User: The target is an HTH cro/C1-type domain-containing protein.

Target sequence: MKSLKQFKEEQMKDADFVKEYEDIQPELDVIRAIVEARTSQNMTQKELAERTGINQADISKLENGTRNPSVNLLKRLAEGMGMALKIEFVPKQNI

Starting minibinder sequence: MKLEEFIEKTEELIRKHLPEEDFFSEIIEKPEGGKIVVFEIGKLNLMINVDRPNAPLLLPRPGKEPSEETLEKALKLYDEVEKLHKKYIEEQ

In silico complex, binder last:
């Protein structure tokens, strides 16, 4: 059975698909940040819906990886969680 | 099979092999057309081009290191997902 390192090296041979993998990471980071922020506040999806006025089903879809939220949506979520929204652009690190 | 069924079957495989991991999925539409489905499974990403036969990617999330036990289960998951993906592509 291959090690993860050997398996990962084989995966990296499809350079075009690996680039697509890298390109989607900001979208995944946004979803992860929303889920982690809500859970860090010990808040259910229902409670967040109540605080923001956003339909619980839409919060569920967002956290289950549907579409990129607008900046305005991110602002409403942050307010409902009692958190500040900060967005940074950082230099890419060479791998 | 349809894309929705492919996703559901993939989710069943994730629950079978990595039952302790929460996961979410996202469908990403490519600028040139076509779709990619991404599953974030604990410390792992599983990325599948559902319009092309190239092999799925299963990689650790940036900066994460899954345990050896998780990796063994994930490799078994990968083998089944690759077969399911090939079947899906052939039926299109």

The structures, and every verdict on whether binding improves, weakens or holds, are computed rather than measured.

What does V38L do? In the binder's second strand, V38 rests against target I24 and L28.

Reply: The replacement is predicted to be harmless, but it brings no gain, so the starting design stays. The leucine keeps target L28 and loses I24. This position appears to accept either aliphatic side chain, with no reward for the extra carbon.

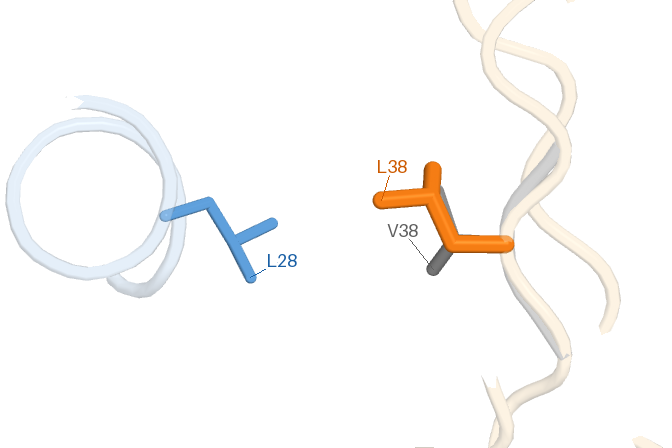
V38L beside target L28, with the old binder laid onto the new pose, the old side chain gray, the new one orange and the target residue blue. Each close-up shows one of several predicted models, with close polar atoms joined by dashes; the text follows the consensus of the predictions, so the two can differ.

User: Binder M47, in the third strand, lies against target F17, E20, Y21 and I24. What about M47W?

Reply: This is predicted to be harmful, and M47 stays. The variant cannot be placed reliably on the target, so its contacts are unknown. A flexible methionine may fit among these residues in a way that a large, rigid indole cannot.

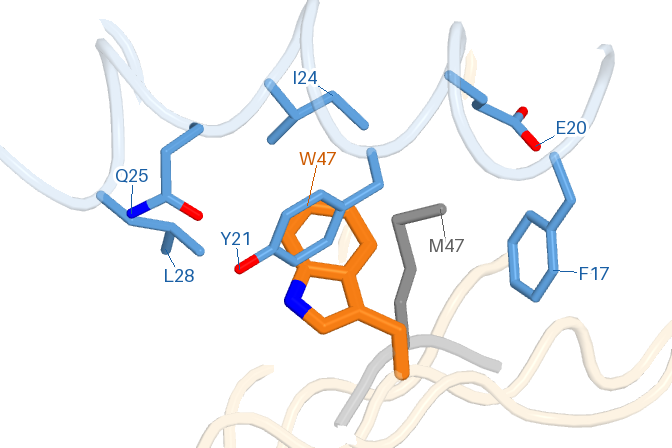
M47W with target F17, E20, Y21, I24, Q25 and L28.

User: And S25F, in the first strand, where the serine only grazes target N64 and G65?

Reply: It is predicted to be harmless and is not carried forward. The phenylalanine finds no consistent partner on the target, which probably explains why so much added bulk makes little difference.

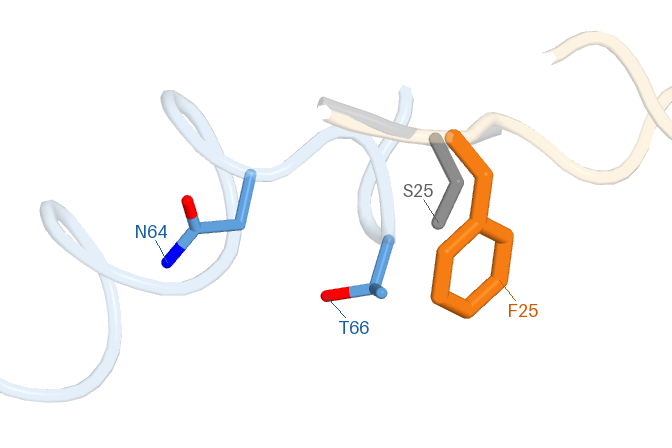
S25F with target N64 and T66.

User: Binder E40, in the second strand, forms a salt bridge with target R32, and loop residue N54 hydrogen-bonds to target D14. How do E40W and N54W fare together?

Reply: The pair is predicted to be harmful, so neither is kept. No dependable bound arrangement emerges. Removing two polar interactions or adding two bulky rings could account for the result, and the share of each replacement is unknown.

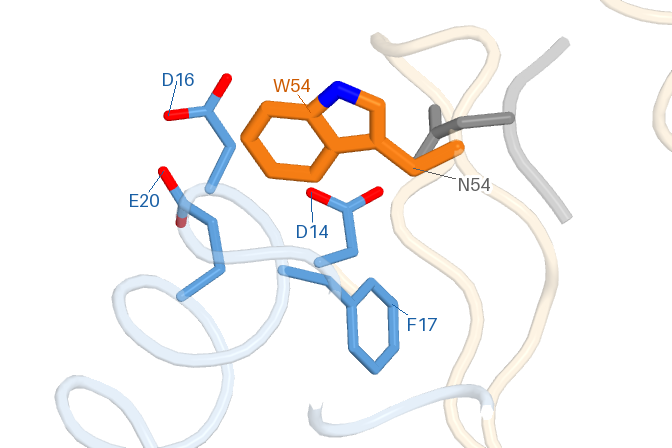
N54W with target D14, D16, F17 and E20.

User: In the first strand, binder E26 touches target G65 and sits near target E27. What happens with E26A?

Reply: E26A is predicted to be very helpful, and this variant becomes the best design so far. The alanine only brushes target L28, I31 and N64, so the likely benefit is relief from repulsion between two negative side chains. Other binder residues also gain contacts: F24 meets target R32, N45 hydrogen-bonds to target Y21, and L59 reaches target M12. Removing an unfavorable charge may let the wider interface settle.

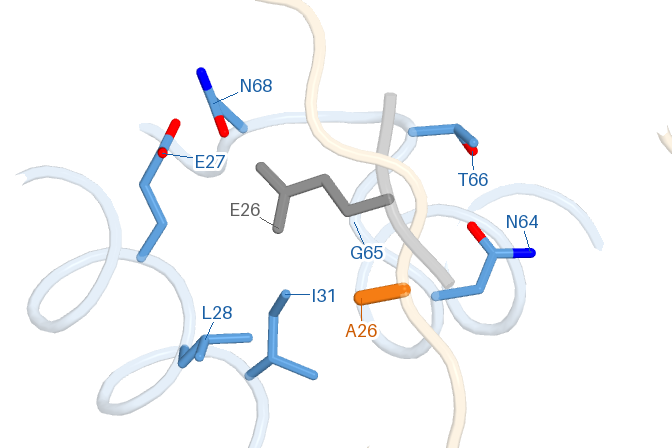
E26A with nearby target residues, including E27, L28, I31, N64 and G65.

User: On top of E26A, what about I28F with L58I? First-strand I28 contacts target I24, while fourth-strand L58 contacts target F7 and makes a backbone hydrogen bond to target Q11.

Reply: Together they are predicted to be harmless, and the best design so far is unchanged. The new ring spreads over target I24, E27, L28 and I31, and I58 preserves both of the leucine's interactions. However, binder I36 loses target F17 and E20, and binder N54 loses its bond to target D14. The gains and losses may cancel.

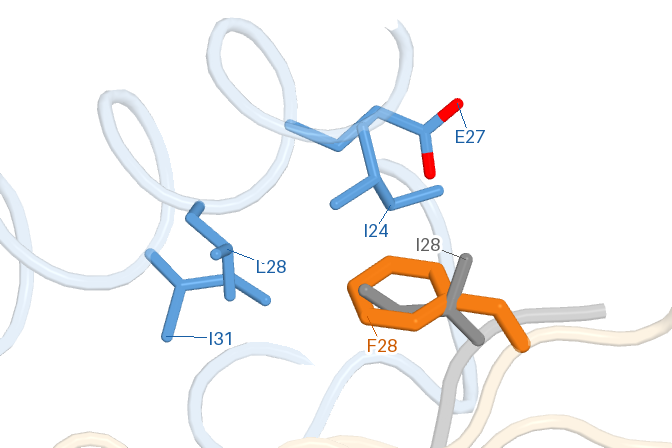
I28F with target I24, E27, L28 and I31.

User: What does L58I do alone, starting from those same contacts with target F7 and Q11?

Reply: It too is predicted to be harmless, and L58 stays. The isoleucine lies against target F7 and Q11 and retains the hydrogen bond. Because that bond uses the binder's backbone, it can plausibly survive an exchange between similar side chains.

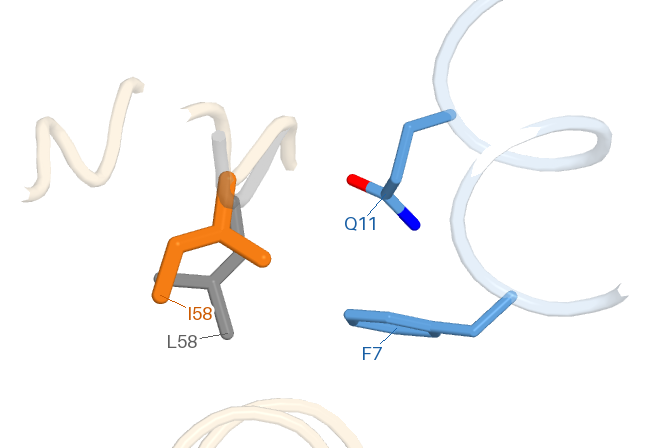
L58I with target F7 and Q11.

User: Binder P60, in the fourth strand, has a backbone hydrogen bond to target Y21. Binder Y78, in the second helix, leans on target F7 and Q11. What of P60W with Y78T?

Reply: This variant is predicted to be very harmful and is dropped. W60 contacts target F7 but lacks the bond to Y21, and T78 has no lasting contact with the target. Binder L59, R61 and P62 also lose their packing against target M12, R32 and Q25, respectively. The tryptophan may disturb the strand and following loop while the threonine leaves a gap, but their effects cannot be separated here.

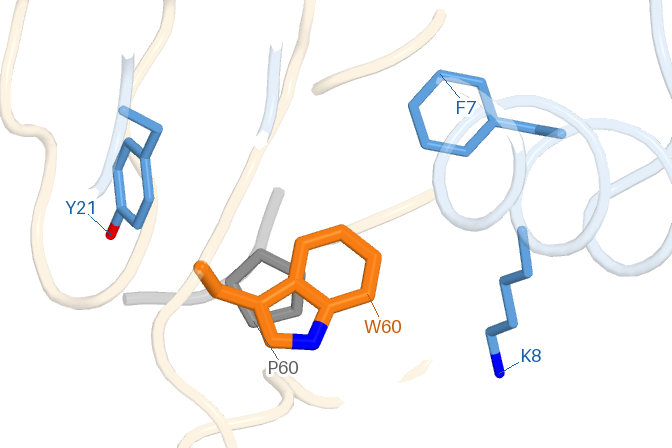
P60W with target F7, K8 and Y21.

User: Suppose only that tyrosine, against target F7 and Q11, is replaced. How does Y78N do?

Reply: The prediction is that it is harmful, so Y78 remains. The asparagine loses target F7 and scarcely reaches Q11, and binder I36 loses target F17. A short polar side chain probably cannot cover the surface that the aromatic ring does.

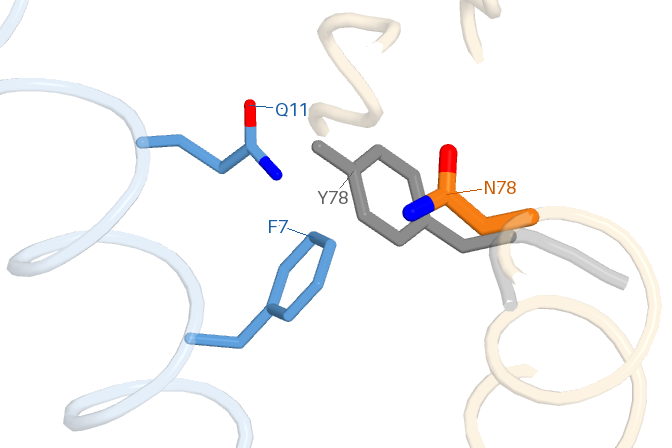
Y78N with target F7 and Q11.

User: In the first strand, binder F24 sits against target I31 and R32. What is the effect of F24K?

Reply: F24K is predicted to be harmful and is not kept. The lysine makes only a glancing contact with target I31, while binder L59 and R61 lose their packing against target M12 and R32. The likely cost is lost hydrophobic contact, perhaps compounded by a positive charge near the target's arginine.

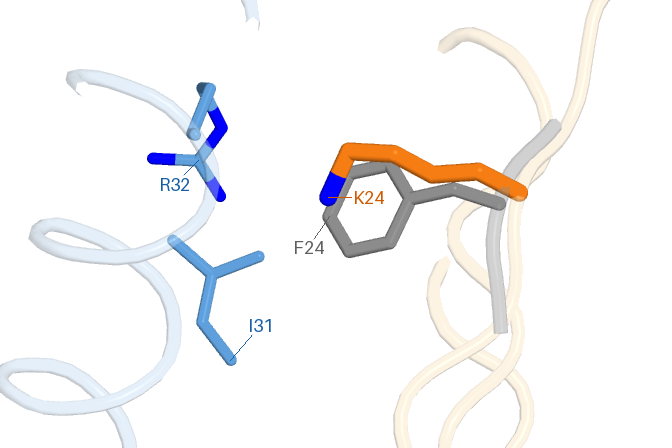
F24K with target I31 and R32.

User: Binder L57, in the fourth strand, nestles among target Q11, F17, V18 and Y21. And L57V?

Reply: Although chemically modest, it is predicted to be very harmful, and the leucine stays. Of those target residues, valine retains only F17, which in turn loses its contact with binder I36. Leucine's extra reach seems necessary to fill this largely hydrophobic patch.

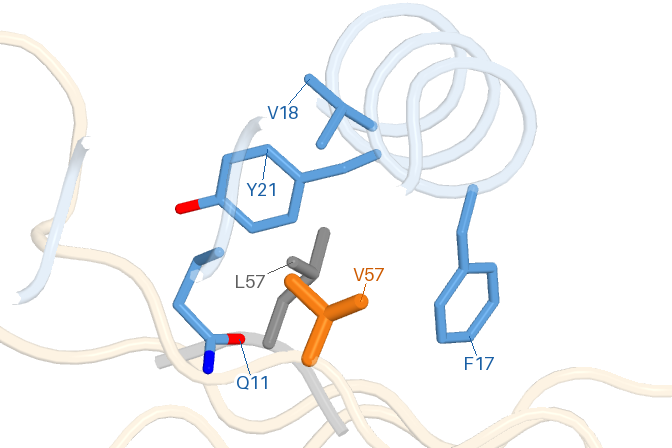
L57V with target Q11, F17, V18 and Y21.

User: What about F24L with I48T? Binder F24 contacts target I31 and R32, and third-strand I48 only skims target F17.

Reply: The combination is predicted to be harmless, without displacing the best design so far. L24 keeps target R32 but loses I31, and T48 remains at the fringe of target F17. Set beside F24K, this suggests that binder position 24 favors a hydrophobic side chain but need not be aromatic.

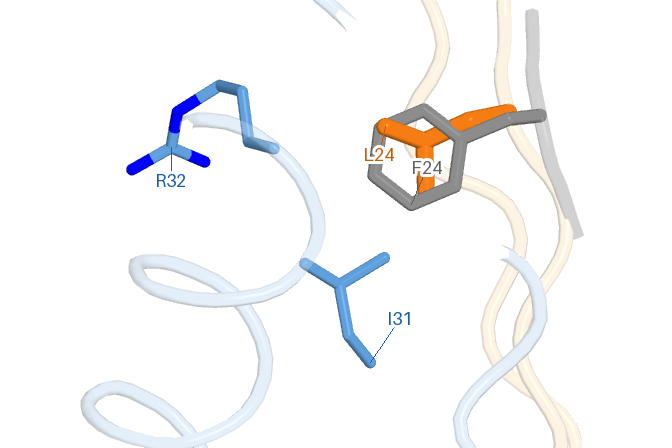
F24L with target I31 and R32.

User: How about E40D with L57P? Binder E40 both rests on and salt-bridges to target R32, and L57 contacts target Q11, F17, V18 and Y21.

Reply: These are predicted to be very harmful together, and both are set aside. D40 keeps the salt bridge without the packing, while P57 loses target V18 and Y21. Binder I36 and N49 lose target F17, and binder N45 loses its bond to target Y21, although binder R52 gains a salt bridge with target E20. Given L57V, the proline is a plausible cause, especially as it can distort a strand, but E40D may contribute.

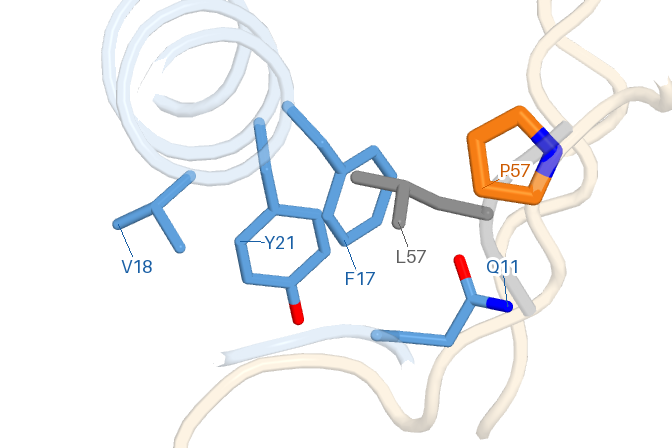
L57P with target Q11, F17, V18 and Y21.

User: With binder I28 against target I24, and binder E40 paired with target R32, what do I28R and E40W do?

Reply: They are predicted to be very harmful, so neither is adopted. R28 keeps target I24 and forms a salt bridge with target E27, while W40 lies across target L28, I31 and R32. The salt bridge to target R32 is gone, however, and binder F24, I27 and I36 lose target I31, T66 and E20, respectively. The larger side chains may make their own contacts at the expense of the surrounding fit.

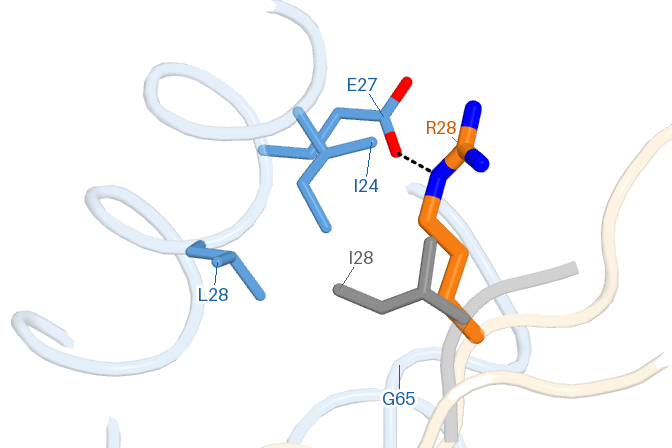
I28R with target I24, E27, L28 and G65.

User: First-strand I27 shares a backbone-to-backbone hydrogen bond with target N64 and touches target T66. Third-strand N45 rests against target Y21 and hydrogen-bonds to it. What happens with I27N and N45M?

Reply: The variant is predicted to be harmful and goes no further. N27 preserves both of the isoleucine's interactions. M45 contacts target Y21 and L28 but gives up the hydrogen bond. That loss is a reasonable suspect, though asparagine could also make the binder's first strand less stable.

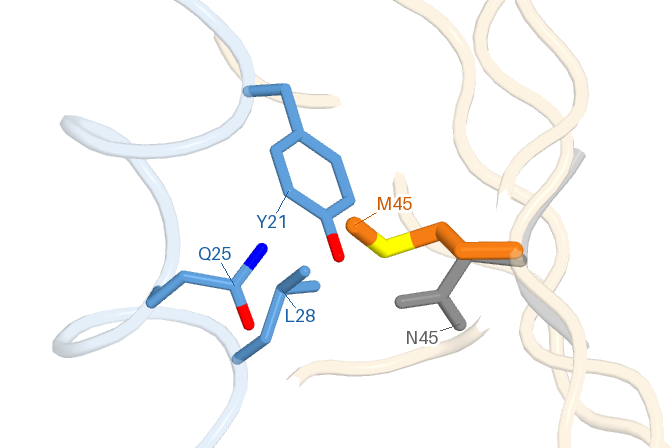
N45M with target Y21, Q25 and L28.

User: Binder R61, in a loop, lies against target R32 despite their shared positive charge, and binder Y78 contacts target F7 and Q11. What about R61P with Y78N?

Reply: This pairing is predicted to be harmful, leaving the best design so far as it is. P61 only brushes target Y21 and R32, and N78 has no stable target contact. Binder K64 now approaches target R32, so one like-charge pairing gives way to another. Since Y78N is predicted to be harmful alone, the result says little about R61P itself.

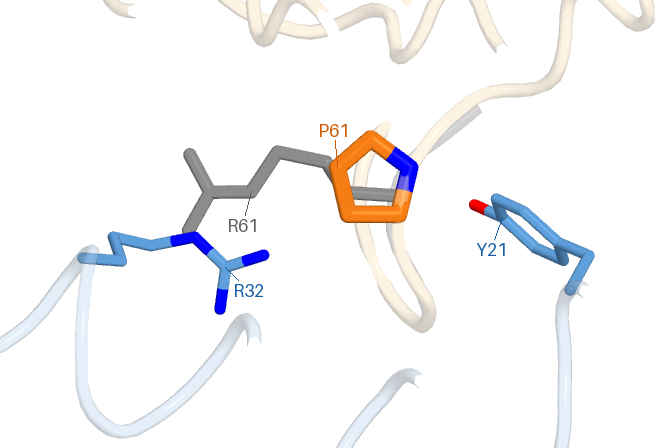
R61P with target Y21 and R32.

User: How do N45D and L75M fare? Binder N45 touches and hydrogen-bonds to target Y21, and second-helix L75 contacts target F7.

Reply: Together they are predicted to be helpful, and both join E26A in the best design so far. D45 keeps both interactions with target Y21 and adds a salt bridge with target R32. M75 retains target F7 and extends to target K2 and L4. Binder R61 trades its packing against target R32 for a salt bridge with target E36, and binder E68 reaches target L4, though binder I36 and L59 lose target E20 and M12. Better charge pairing and broader helix packing could both contribute, so neither replacement gets sole credit.

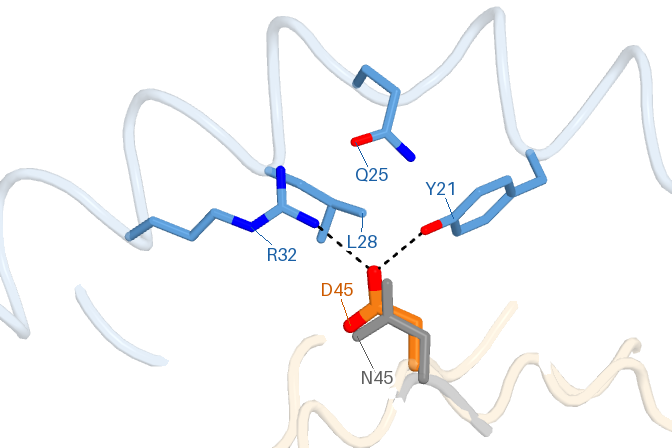
N45D with target Y21, Q25, L28 and R32.

User: In that design, binder A26 rests on target N64, while binder E40 touches and salt-bridges to target R32, close to target E36. What do A26G and E40D do?

Reply: They are predicted to be harmful, so A26 and E40 stay. G26 hardly reaches target N64. D40 keeps the salt bridge but loses the packing, and it remains near the negative charge of target E36. Binder L57 also loses target Y21, despite some contacts gained elsewhere. Shortening both side chains may loosen the fit, and glycine may make the strand too flexible.

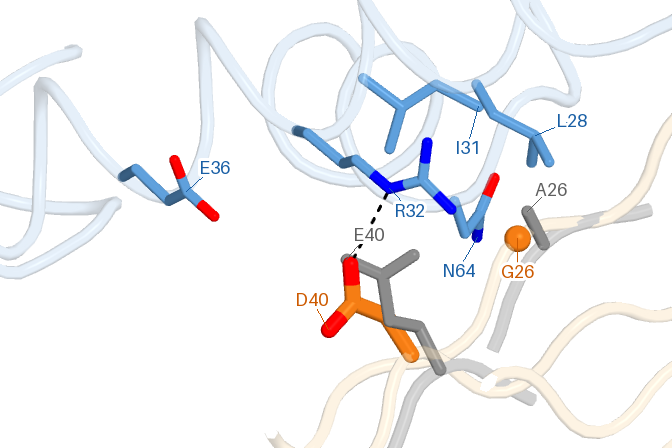
E40D and A26G with target L28, I31, R32, E36 and N64.

User: Which design is best overall, and what does this target want from a binder?

Reply: The best carries E26A, N45D and L75M. It is predicted to bind far better than the start, and its interface is modelled with confidence.

Final sequence: MKLEEFIEKTEELIRKHLPEEDFFSAIIEKPEGGKIVVFEIGKLDLMINVDRPNAPLLLPRPGKEPSEETLEKAMKLYDEVEKLHKKYIEEQ

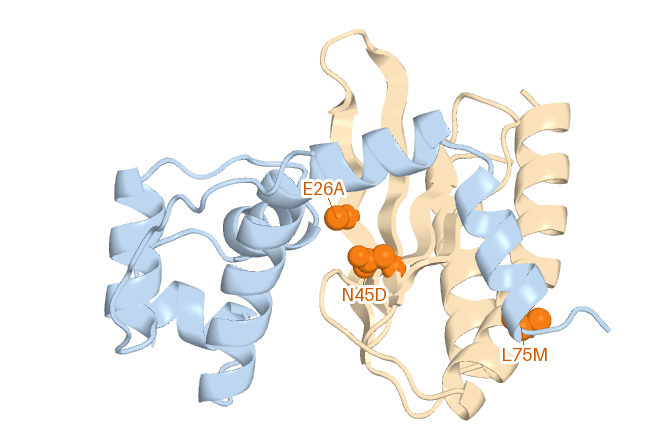
The whole final complex, with the target pale blue, the binder pale orange and the side chains from E26A, N45D and L75M as orange spheres.

The predictions favor a closely fitted hydrophobic center, with binder L57 and M47 against target F17 and Y21. Position 57 appears to need leucine's reach, while position 47 does better with flexible methionine than with tryptophan. Around target L4, F7 and Q11, they favor aromatic Y78, leucine or isoleucine at binder position 58, and M75 as part of its pairing with D45.

Charge matters alongside shape. The predictions favor small, uncharged alanine at binder position 26, where glutamate sits near target E27, and a hydrophobic residue at position 24, beside target I31 and R32. Acidic E40 and D45 on the binder complement target R32, with D45 also hydrogen-bonding to target Y21, although the evidence for these two positions comes only from paired replacements. Backbone hydrogen bonds from binder positions 27 and 58 to target N64 and Q11 complete the modelled interface.

The predictions argue against a negative charge at binder position 26, lysine at 24, tryptophan at 47, and shorter side chains at 57 or 78. They show no gain from the larger residues tried at 25, 28 or 38, and favor new contacts that leave the hydrophobic center and its neighboring polar interactions intact.